Side-chain swaps in a minibinder against ribosome-binding factor A

A tryptophan on a loop was the most distinctive residue of this site on ribosome-binding factor A from an unclassified Spiroplasma. The rest was largely helical, mixing nonpolar and charged side chains. All structures and effects described here came from computation, and none was measured experimentally.

Target sequence: MSVQTERLQAEIMKYLGLMLNREFPNSKYMDKISIHEVRLTTDKRIAKVYYSIWLQDVNIKNVEEEIKKHSRYLRGLLAKKINTRVMPELSFEYDTALETANRIEDIIKANKQGK

Starting minibinder, 94 residues: SSLREQFELIERLLASVRKREELSEAAEIFEEFLRAVREADSKDEIERALDKYYRKLDELAERKDKKGGGYKALILASILQQHMYQIVKHVLSQ

Predicted starting complex, target first:
Amino acid sequence: MSVQTERLQAEIMKYLGLMLNREFPNSKYMDKISIHEVRLTTDKRIAKVYYSIWLQDVNIKNVEEEIKKHSRYLRGLLAKKINTRVMPELSFEYDTALETANRIEDIIKANKQGK
Amino acid sequence: SSLREQFELIERLLASVRKREELSEAAEIFEEFLRAVREADSKDEIERALDKYYRKLDELAERKDKKGGGYKALILASILQQHMYQIVKHVLSQ
């Protein structure tokens, strides 16, 4: 994975995290979403955004619907913050707690190797 | 996912990060944040703790990035910062 790809993934993750906390004061769901990995597709047209949510007894389909309403808006905000030729489309994928733990462990293990 | 699962995730994250000497500074910052929140006597103190330790992680990630190949440090800092925010939101909602 190239240095440029890794930086773009990290920047998308950083700014999305900030935006979810700040931009949706009236949302039940958006400011409770945590992002644990951003993975660009090989052609860099899509950023897969893996997330979990800090809510008790949540129906994840309702979260998915809320995210879908705001996806284009979020992409537009990212395009203003990140220096890239073309901003990828955002595809949000819900992670179970186990999947989230596995992603974080993989990121930590790969840190020394630059993977 | 349940709130319990999220707190268990944080514990696993910290245990894994502490095992890596090059990442232990991030774990120390997060642990200091947790102590500050636990010991806080007001909403203002909790919010100030969030601001303080959020910035410490930004500074750490910037230092690691400048030394070349610190992209994983940026990712780790973001993960920890998002957990800080969610913990504060949870604590203040009680």

The binder's first helix ran from target Trp54 to target Ile104 and Ile108, while its fourth helix crossed target Ala10, Met13 and Ile35. The starting design served as the current lead until a variant improved on it. Residues below belong to the binder unless marked as the target's.

The first variant combined D65A, K72A, S78A and Q86K. Asp65 in helix 3 had paired with target Arg7. In helix 4, Lys72 had touched target Asn111, Ser78 target Met13, and Gln86 target Asp31, Lys32 and Trp54. The predicted complex was about as tight as the current lead's, and the swaps were dropped. Lys86 hydrogen-bonded to the target's Asn21 and Ile33 backbone, perhaps offsetting the lost salt bridge.

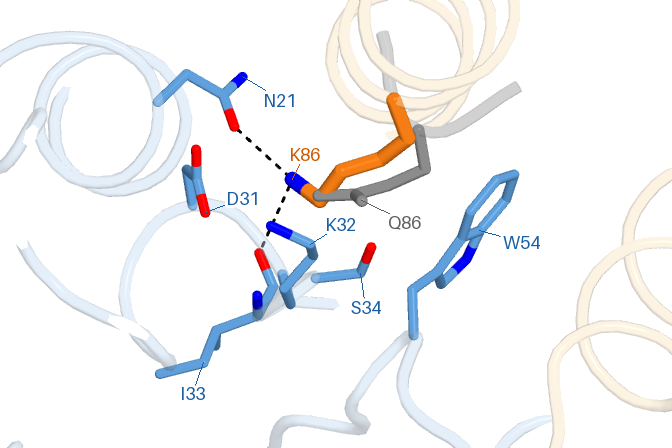
Q86K, with the old side chain in gray, the new in orange, and target residues including Asn21, Ile33 and Trp54 in blue. Dashes in these pictures mark polar contacts in a single prediction; the text counts only contacts that most of the models share.

Next came L23N, D58N, Y71W and K89A. Leu23 and Asp58 had grazed the target, loop residue Tyr71 had rested on target Val3, Glu6 and Arg7, and Lys89 had paired with target Asp31. The predicted consequence was greatly weakened binding. No reliable pose emerged, so an oversized indole and a missing salt bridge were only possible explanations.

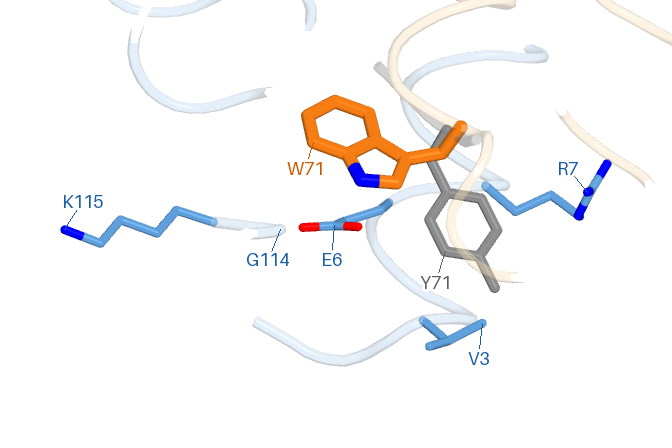
Y71W laid onto the earlier design's pose, near target Val3, Glu6 and Arg7.

L9H replaced a helix 1 leucine lying against target Thr100, Ala101 and Ile104. This variant's modelled binding underperformed the current lead's. Of those partners, histidine kept only the alanine, suggesting that its polar ring covered the patch less well.

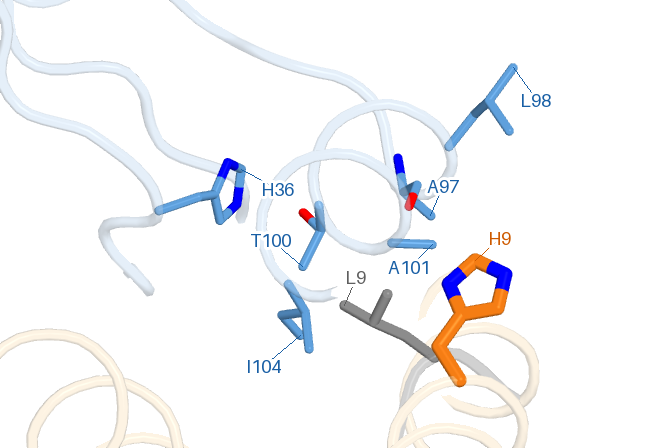
L9H beside target Thr100, Ala101 and Ile104.

L9H was then combined with Y71S and I75M, which removed the loop tyrosine and a helix 4 isoleucine touching target Ala10, Met13 and Ile107. Under these swaps, predicted affinity fell steeply. His9 made little contact, Ser71 lost target Val3, and Met75 lost target Ile107. Thinner packing at several places probably added up.

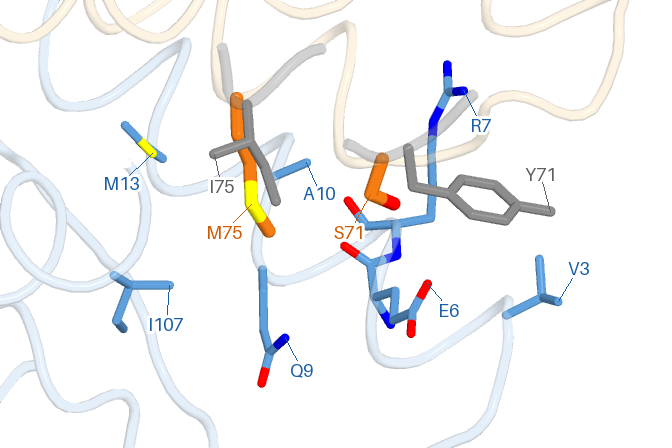
Y71S and I75M near target Glu6, Arg7, Ala10, Met13 and Ile107.

Another variant joined L9H to I75T, L76I and Q86K. Leu76 in helix 4 had lacked a steady partner, while the other three had made the contacts already described. The complex was predicted to be tighter, and this variant became the current lead. Ile76 reached target Ile108, Thr75 retained target Met13 and Ile107, and Lys86 bonded to target Asn21 and Ile33, while His9 only skimmed the surface. The new packing and hydrogen bonds plausibly outweighed the histidine's cost, though no single swap could be credited.

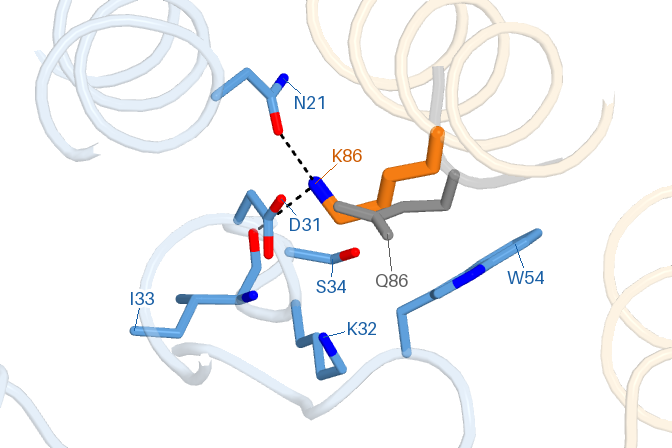
Q86K among target Asn21, Lys32, Ile33 and Trp54.

Q6I, I10V, K72H and I76L followed. Gln6 and Ile10 had leaned on target Trp54, Lys72 had bonded to the target's Ala110 backbone, and Ile76 had met target Ile108. The computed consequence was much weaker binding. The binder shifted, leaving Val10 and Leu76 with only glancing contacts. Side-chain length and branching may have mattered as much as hydrophobicity.

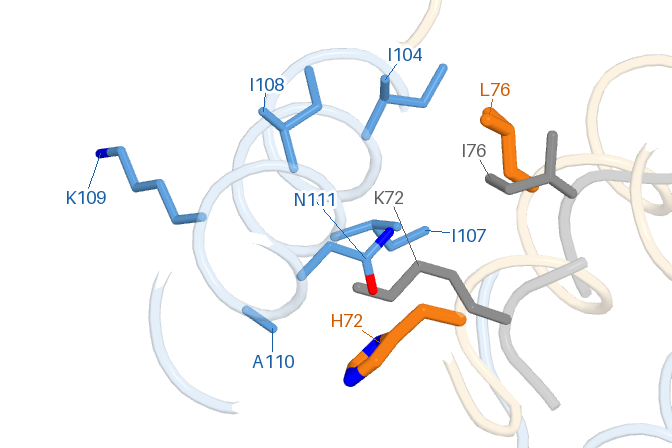
K72H and I76L near target Ile104, Ile107, Ile108 and Ala110.

S1V, I79L, Q82H and K89Y mainly altered helix 4. Ser1 had brushed target Leu55 and Gln56, Ile79 had touched target Met13 and His36, Gln82 had bonded to the target's Ile35 backbone, and Lys89 had paired with target Asp31. Predicted binding fell far short of the current lead's. Leu79 gained neighbors, but the backbone hydrogen bond and the salt bridge vanished, and extra packing apparently could not replace them.

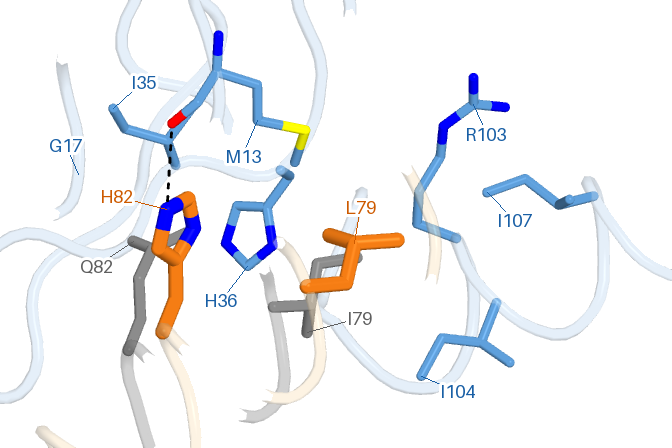
I79L and Q82H near target Met13, Gly17, Ile35 and His36.

L23F enlarged a loop residue that had no steady contact. Under this swap, expected affinity moved downward. Phe23 reached target Ile108, but Leu3 left target Leu55 and Ile10 left target Trp54. Accommodating the ring may have disturbed the far end of helix 1.

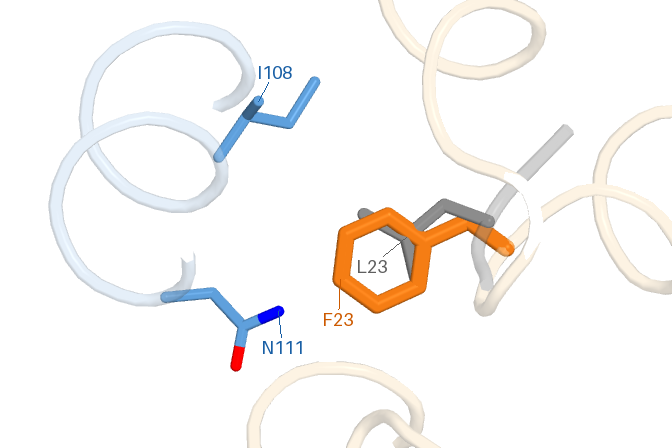
L23F beside target Ile108 and Asn111.

L13A, Y71S and S78A trimmed three side chains. Leu13 had grazed target Ile104 and Ile108, Tyr71 had covered target Glu6 and Arg7, and Ser78 had touched target Lys14. The modelled complex was far looser than the current lead's. Ser71 bonded to target Glu6, but the pose moved, and helix 1 and the following loop lost hydrogen bonds to target Glu105 and Ile108. The missing bulk had probably helped seat the binder.

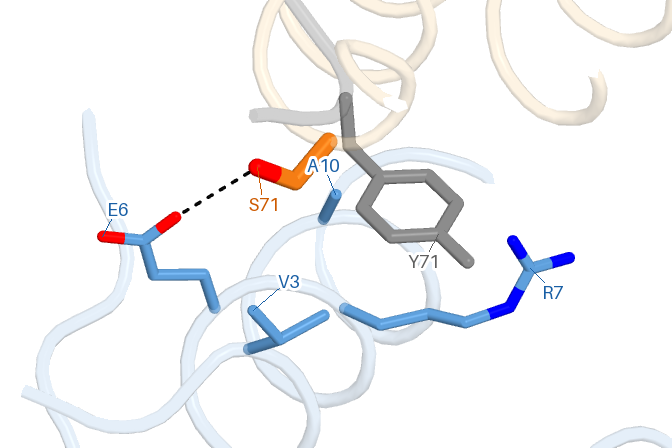
Y71S near target Val3, Glu6, Arg7 and Ala10.

S16K replaced a helix 1 serine that had hydrogen-bonded to target Glu105. The predicted consequence was weakened binding. Lysine formed a salt bridge with that glutamate and bonded to the target's Ala101 backbone, while Leu3 left target Leu55. These mostly favorable-looking contacts did not explain the decline.

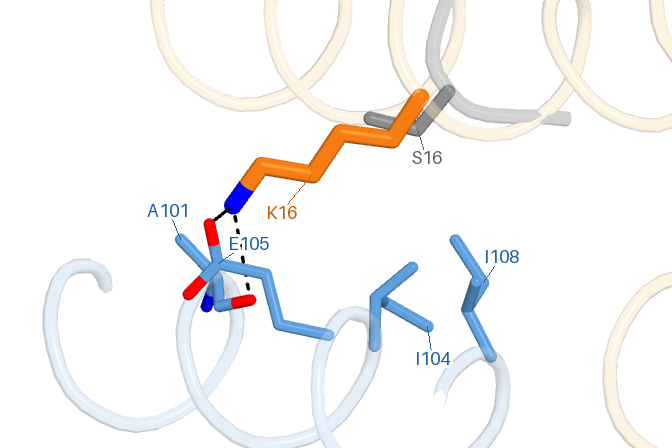
S16K beside target Ala101, Ile104, Glu105 and Ile108.

S2A, I10K, L13W and Q81E came together. Ser2 and Leu13 had made only light contact, Ile10 had rested on target Trp54, and Gln81 had bonded to target Lys14. The variant's computed binding greatly underperformed the current lead's. Glu81 paired with that lysine, but the binder shifted and none of the other new residues held the target. Added charge and bulk likely suited this face of helix 1 poorly.

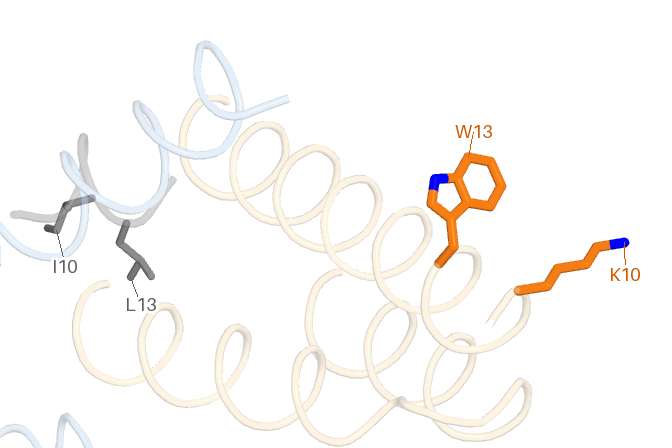
L13W and I10K, with the old binder laid onto the new pose and no target residue close enough to draw.

The next variant carried S1Y, S16R and G70R. Ser1 had skimmed target Leu55 and Gln56, Ser16 had bonded to target Glu105, and loop residue Gly70 had brushed target Glu6. Predicted affinity dropped sharply. Arg16 paired with target Glu105, but Tyr1 and Arg70 found no partners, and Ile10 left target Trp54. Losing a flexible glycine may also have strained the loop.

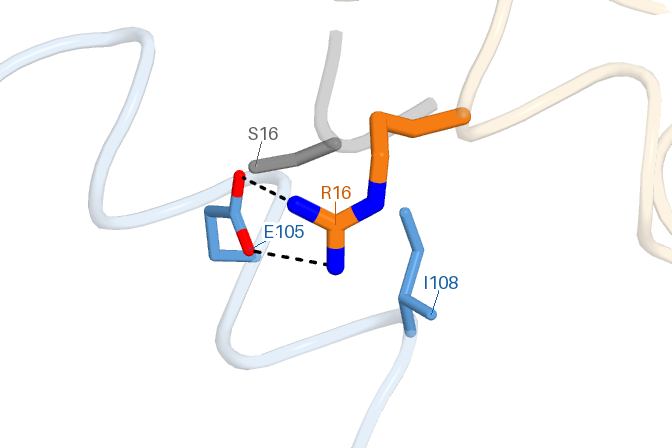
S16R near target Glu105 and Ile108.

S16T, R20M, K72R and K89T changed four polar contacts: Ser16 with target Glu105, Arg20 and Lys72 with the target backbone at Ile108 and Ala110, and Lys89 with target Asp31. The complex was predicted to be looser. Thr16 and Met20 lay against target Ile108, Arg72 bonded to the target's Asn111 backbone, and Thr89 had no steady partner. The new contacts seemingly did not repay the lost hydrogen bonds and salt bridge.

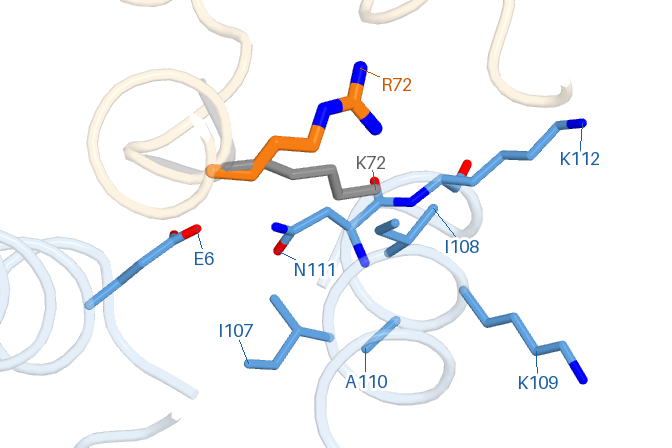
K72R near target Ile108, Ala110 and Asn111.

Q6L put leucine in place of a helix 1 glutamine lying against target Trp54. The modelled consequence was greatly weakened binding. Leu6 still touched the tryptophan, but Ile10 no longer did, and Leu3 left target Leu55. Glutamine's amide may have suited the indole better, although the contacts hardly explained so large a change.

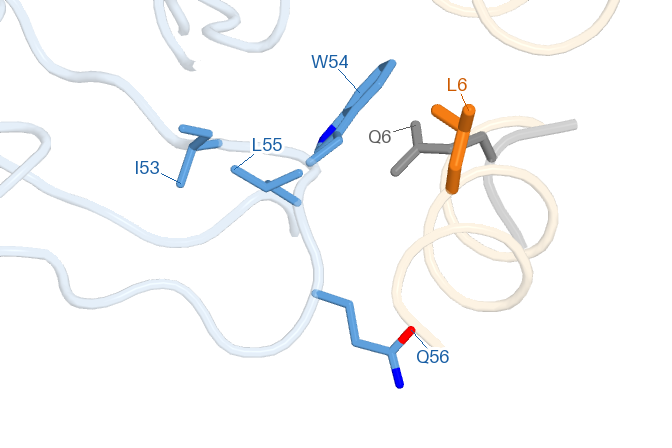
Q6L beside target Trp54, Leu55 and Gln56.

S16E, K72Y and S78V replaced residues that had contacted target Glu105, Ala110 and Lys14, respectively. Predicted binding lagged far behind the current lead's. Tyr72 exchanged a backbone hydrogen bond for packing, and Val78 met target Met13 while Thr75 lost it. Glu16 made no steady contact, possibly because target Glu105 repelled it.

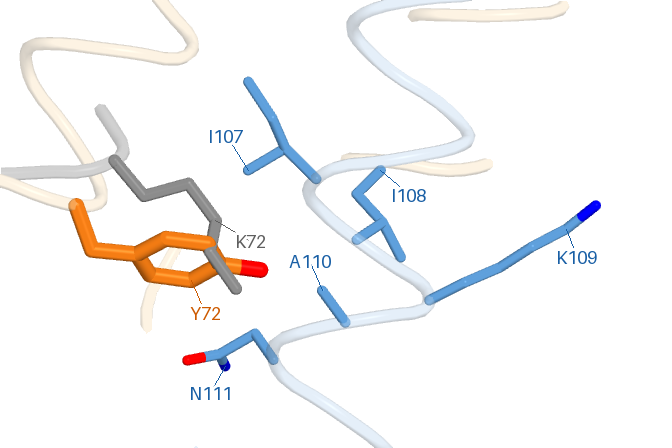
K72Y near target Ile107, Ala110 and Asn111.

L3F, Y54I and Q81M spanned three helices. Leu3 had touched target Leu55, Tyr54 had rested on target Leu18, and Gln81 had bonded to target Lys14. Under these swaps, predicted affinity moved upward, and all three entered the current lead. Phe3 settled against target Trp54, Ile54 and Met81 shared target Leu18, and Tyr85 bonded to target Arg22. Better nonpolar coverage was a plausible reason, though the contributions could not be separated.

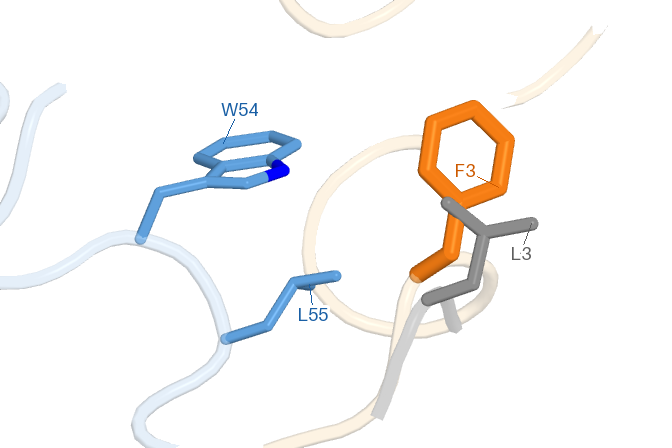
L3F beside target Trp54 and Leu55.

F3V, L13I, Q82N and K89E followed. Phe3 had met target Trp54, Leu13 target Ile104, Gln82 target Gly17 and Ile35, and Lys89 target Asp31. The computed complex was much looser. Val3 moved to target Leu55, Ile13 gained neighbors, and the shorter Asn82 bonded to target Ser34 instead. Glu89 paired with target Lys32 but sat near the negative target Asp31. Repulsion and the lost ring and backbone contacts may all have contributed.

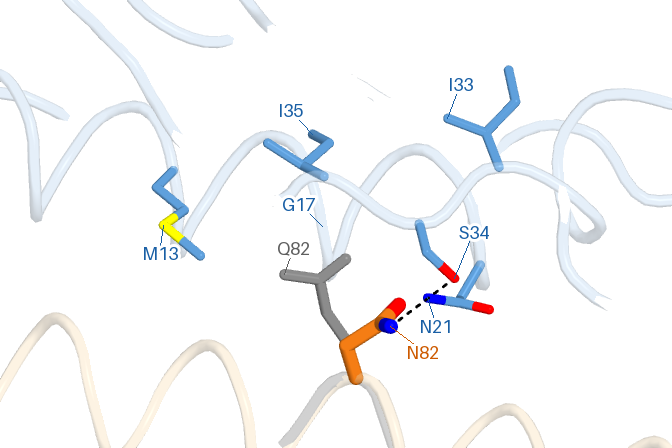
Q82N near target Gly17, Ser34 and Ile35.

G68L replaced a helix 3 glycine with no steady target contact. The predicted consequence was strengthened binding, and the swap was kept. Leu68 had no steady partner either, but Ser16 reached target Ile104, Arg20 paired with target Glu105, and Tyr71 met target Ala10, while Ile79 and His83 gave up some packing. Leucine favors helices more than glycine does, so it may have acted indirectly by steadying the binder.

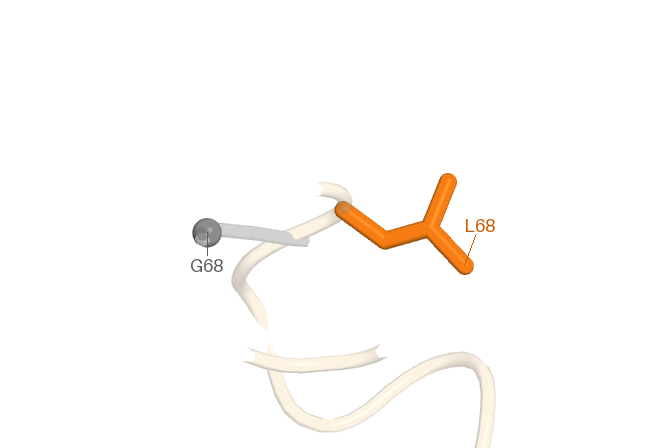
G68L, with the old binder laid onto the new pose and no target residue close enough to draw.

Y71Q exchanged the loop tyrosine covering target Glu6, Arg7 and Ala10 for glutamine. This variant's predicted binding greatly underperformed the current lead's. Gln71 lost target Ala10, the new contacts of Ser16 and Arg20 disappeared, and Lys72 lost a bond to the target's Ile108 backbone. The ring probably helped position the wider interface.

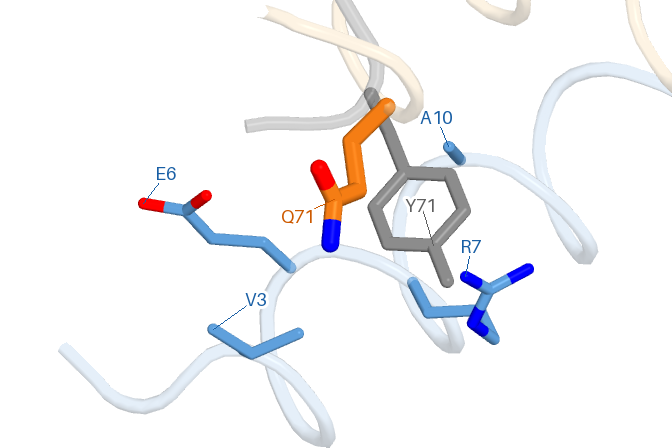
Y71Q near target Val3, Glu6, Arg7 and Ala10.

The best design overall was the G68L variant, which also carried L3F, L9H, Y54I, I75T, L76I, Q81M and Q86K. Its interface was modelled with confidence, and it was predicted to bind far better than the starting design.

Final sequence: SSFREQFEHIERLLASVRKREELSEAAEIFEEFLRAVREADSKDEIERALDKYIRKLDELAERKDKKLGGYKALTIASILMQHMYKIVKHVLSQ

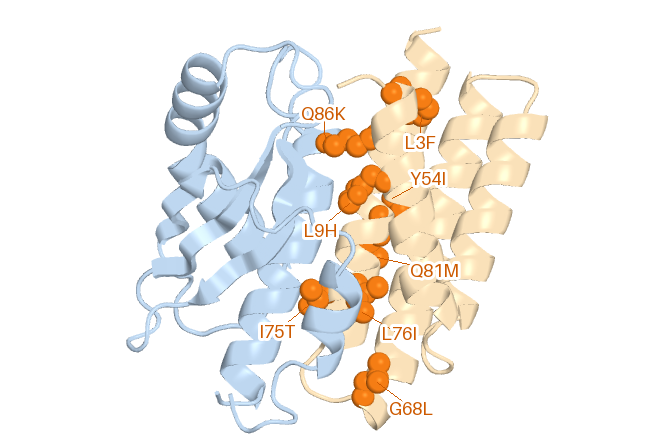
The final complex, with the target in pale blue, the binder in pale orange, and side chains that differ from the start as orange spheres.

The predictions favored nonpolar cover for the target's nonpolar patches: Phe3 on target Trp54, Ile54 and Met81 on target Leu18, Ile79 on target Met13, and Leu13, Val17 and Ile76 on the target helix bearing Ile104 and Ile108. They also favored polar side chains long enough to reach their partners, with Gln82 at the target's Ile35 backbone, Lys86 at target Asn21 and Ile33, and positive Arg20 and Lys89 opposite target Glu105 and Asp31. Support for these came from grouped swaps and the final model.

Single swaps gave firmer evidence, favoring glutamine over leucine at binder position 6, a small serine over lysine at 16, leucine over glycine at 68, and tyrosine over glutamine at 71. Overall, the predictions argued against replacing Tyr71, enlarging Ser16 or Leu23, introducing His9 alone, or removing the positive charge of Lys89, even where the replacement made an attractive new contact.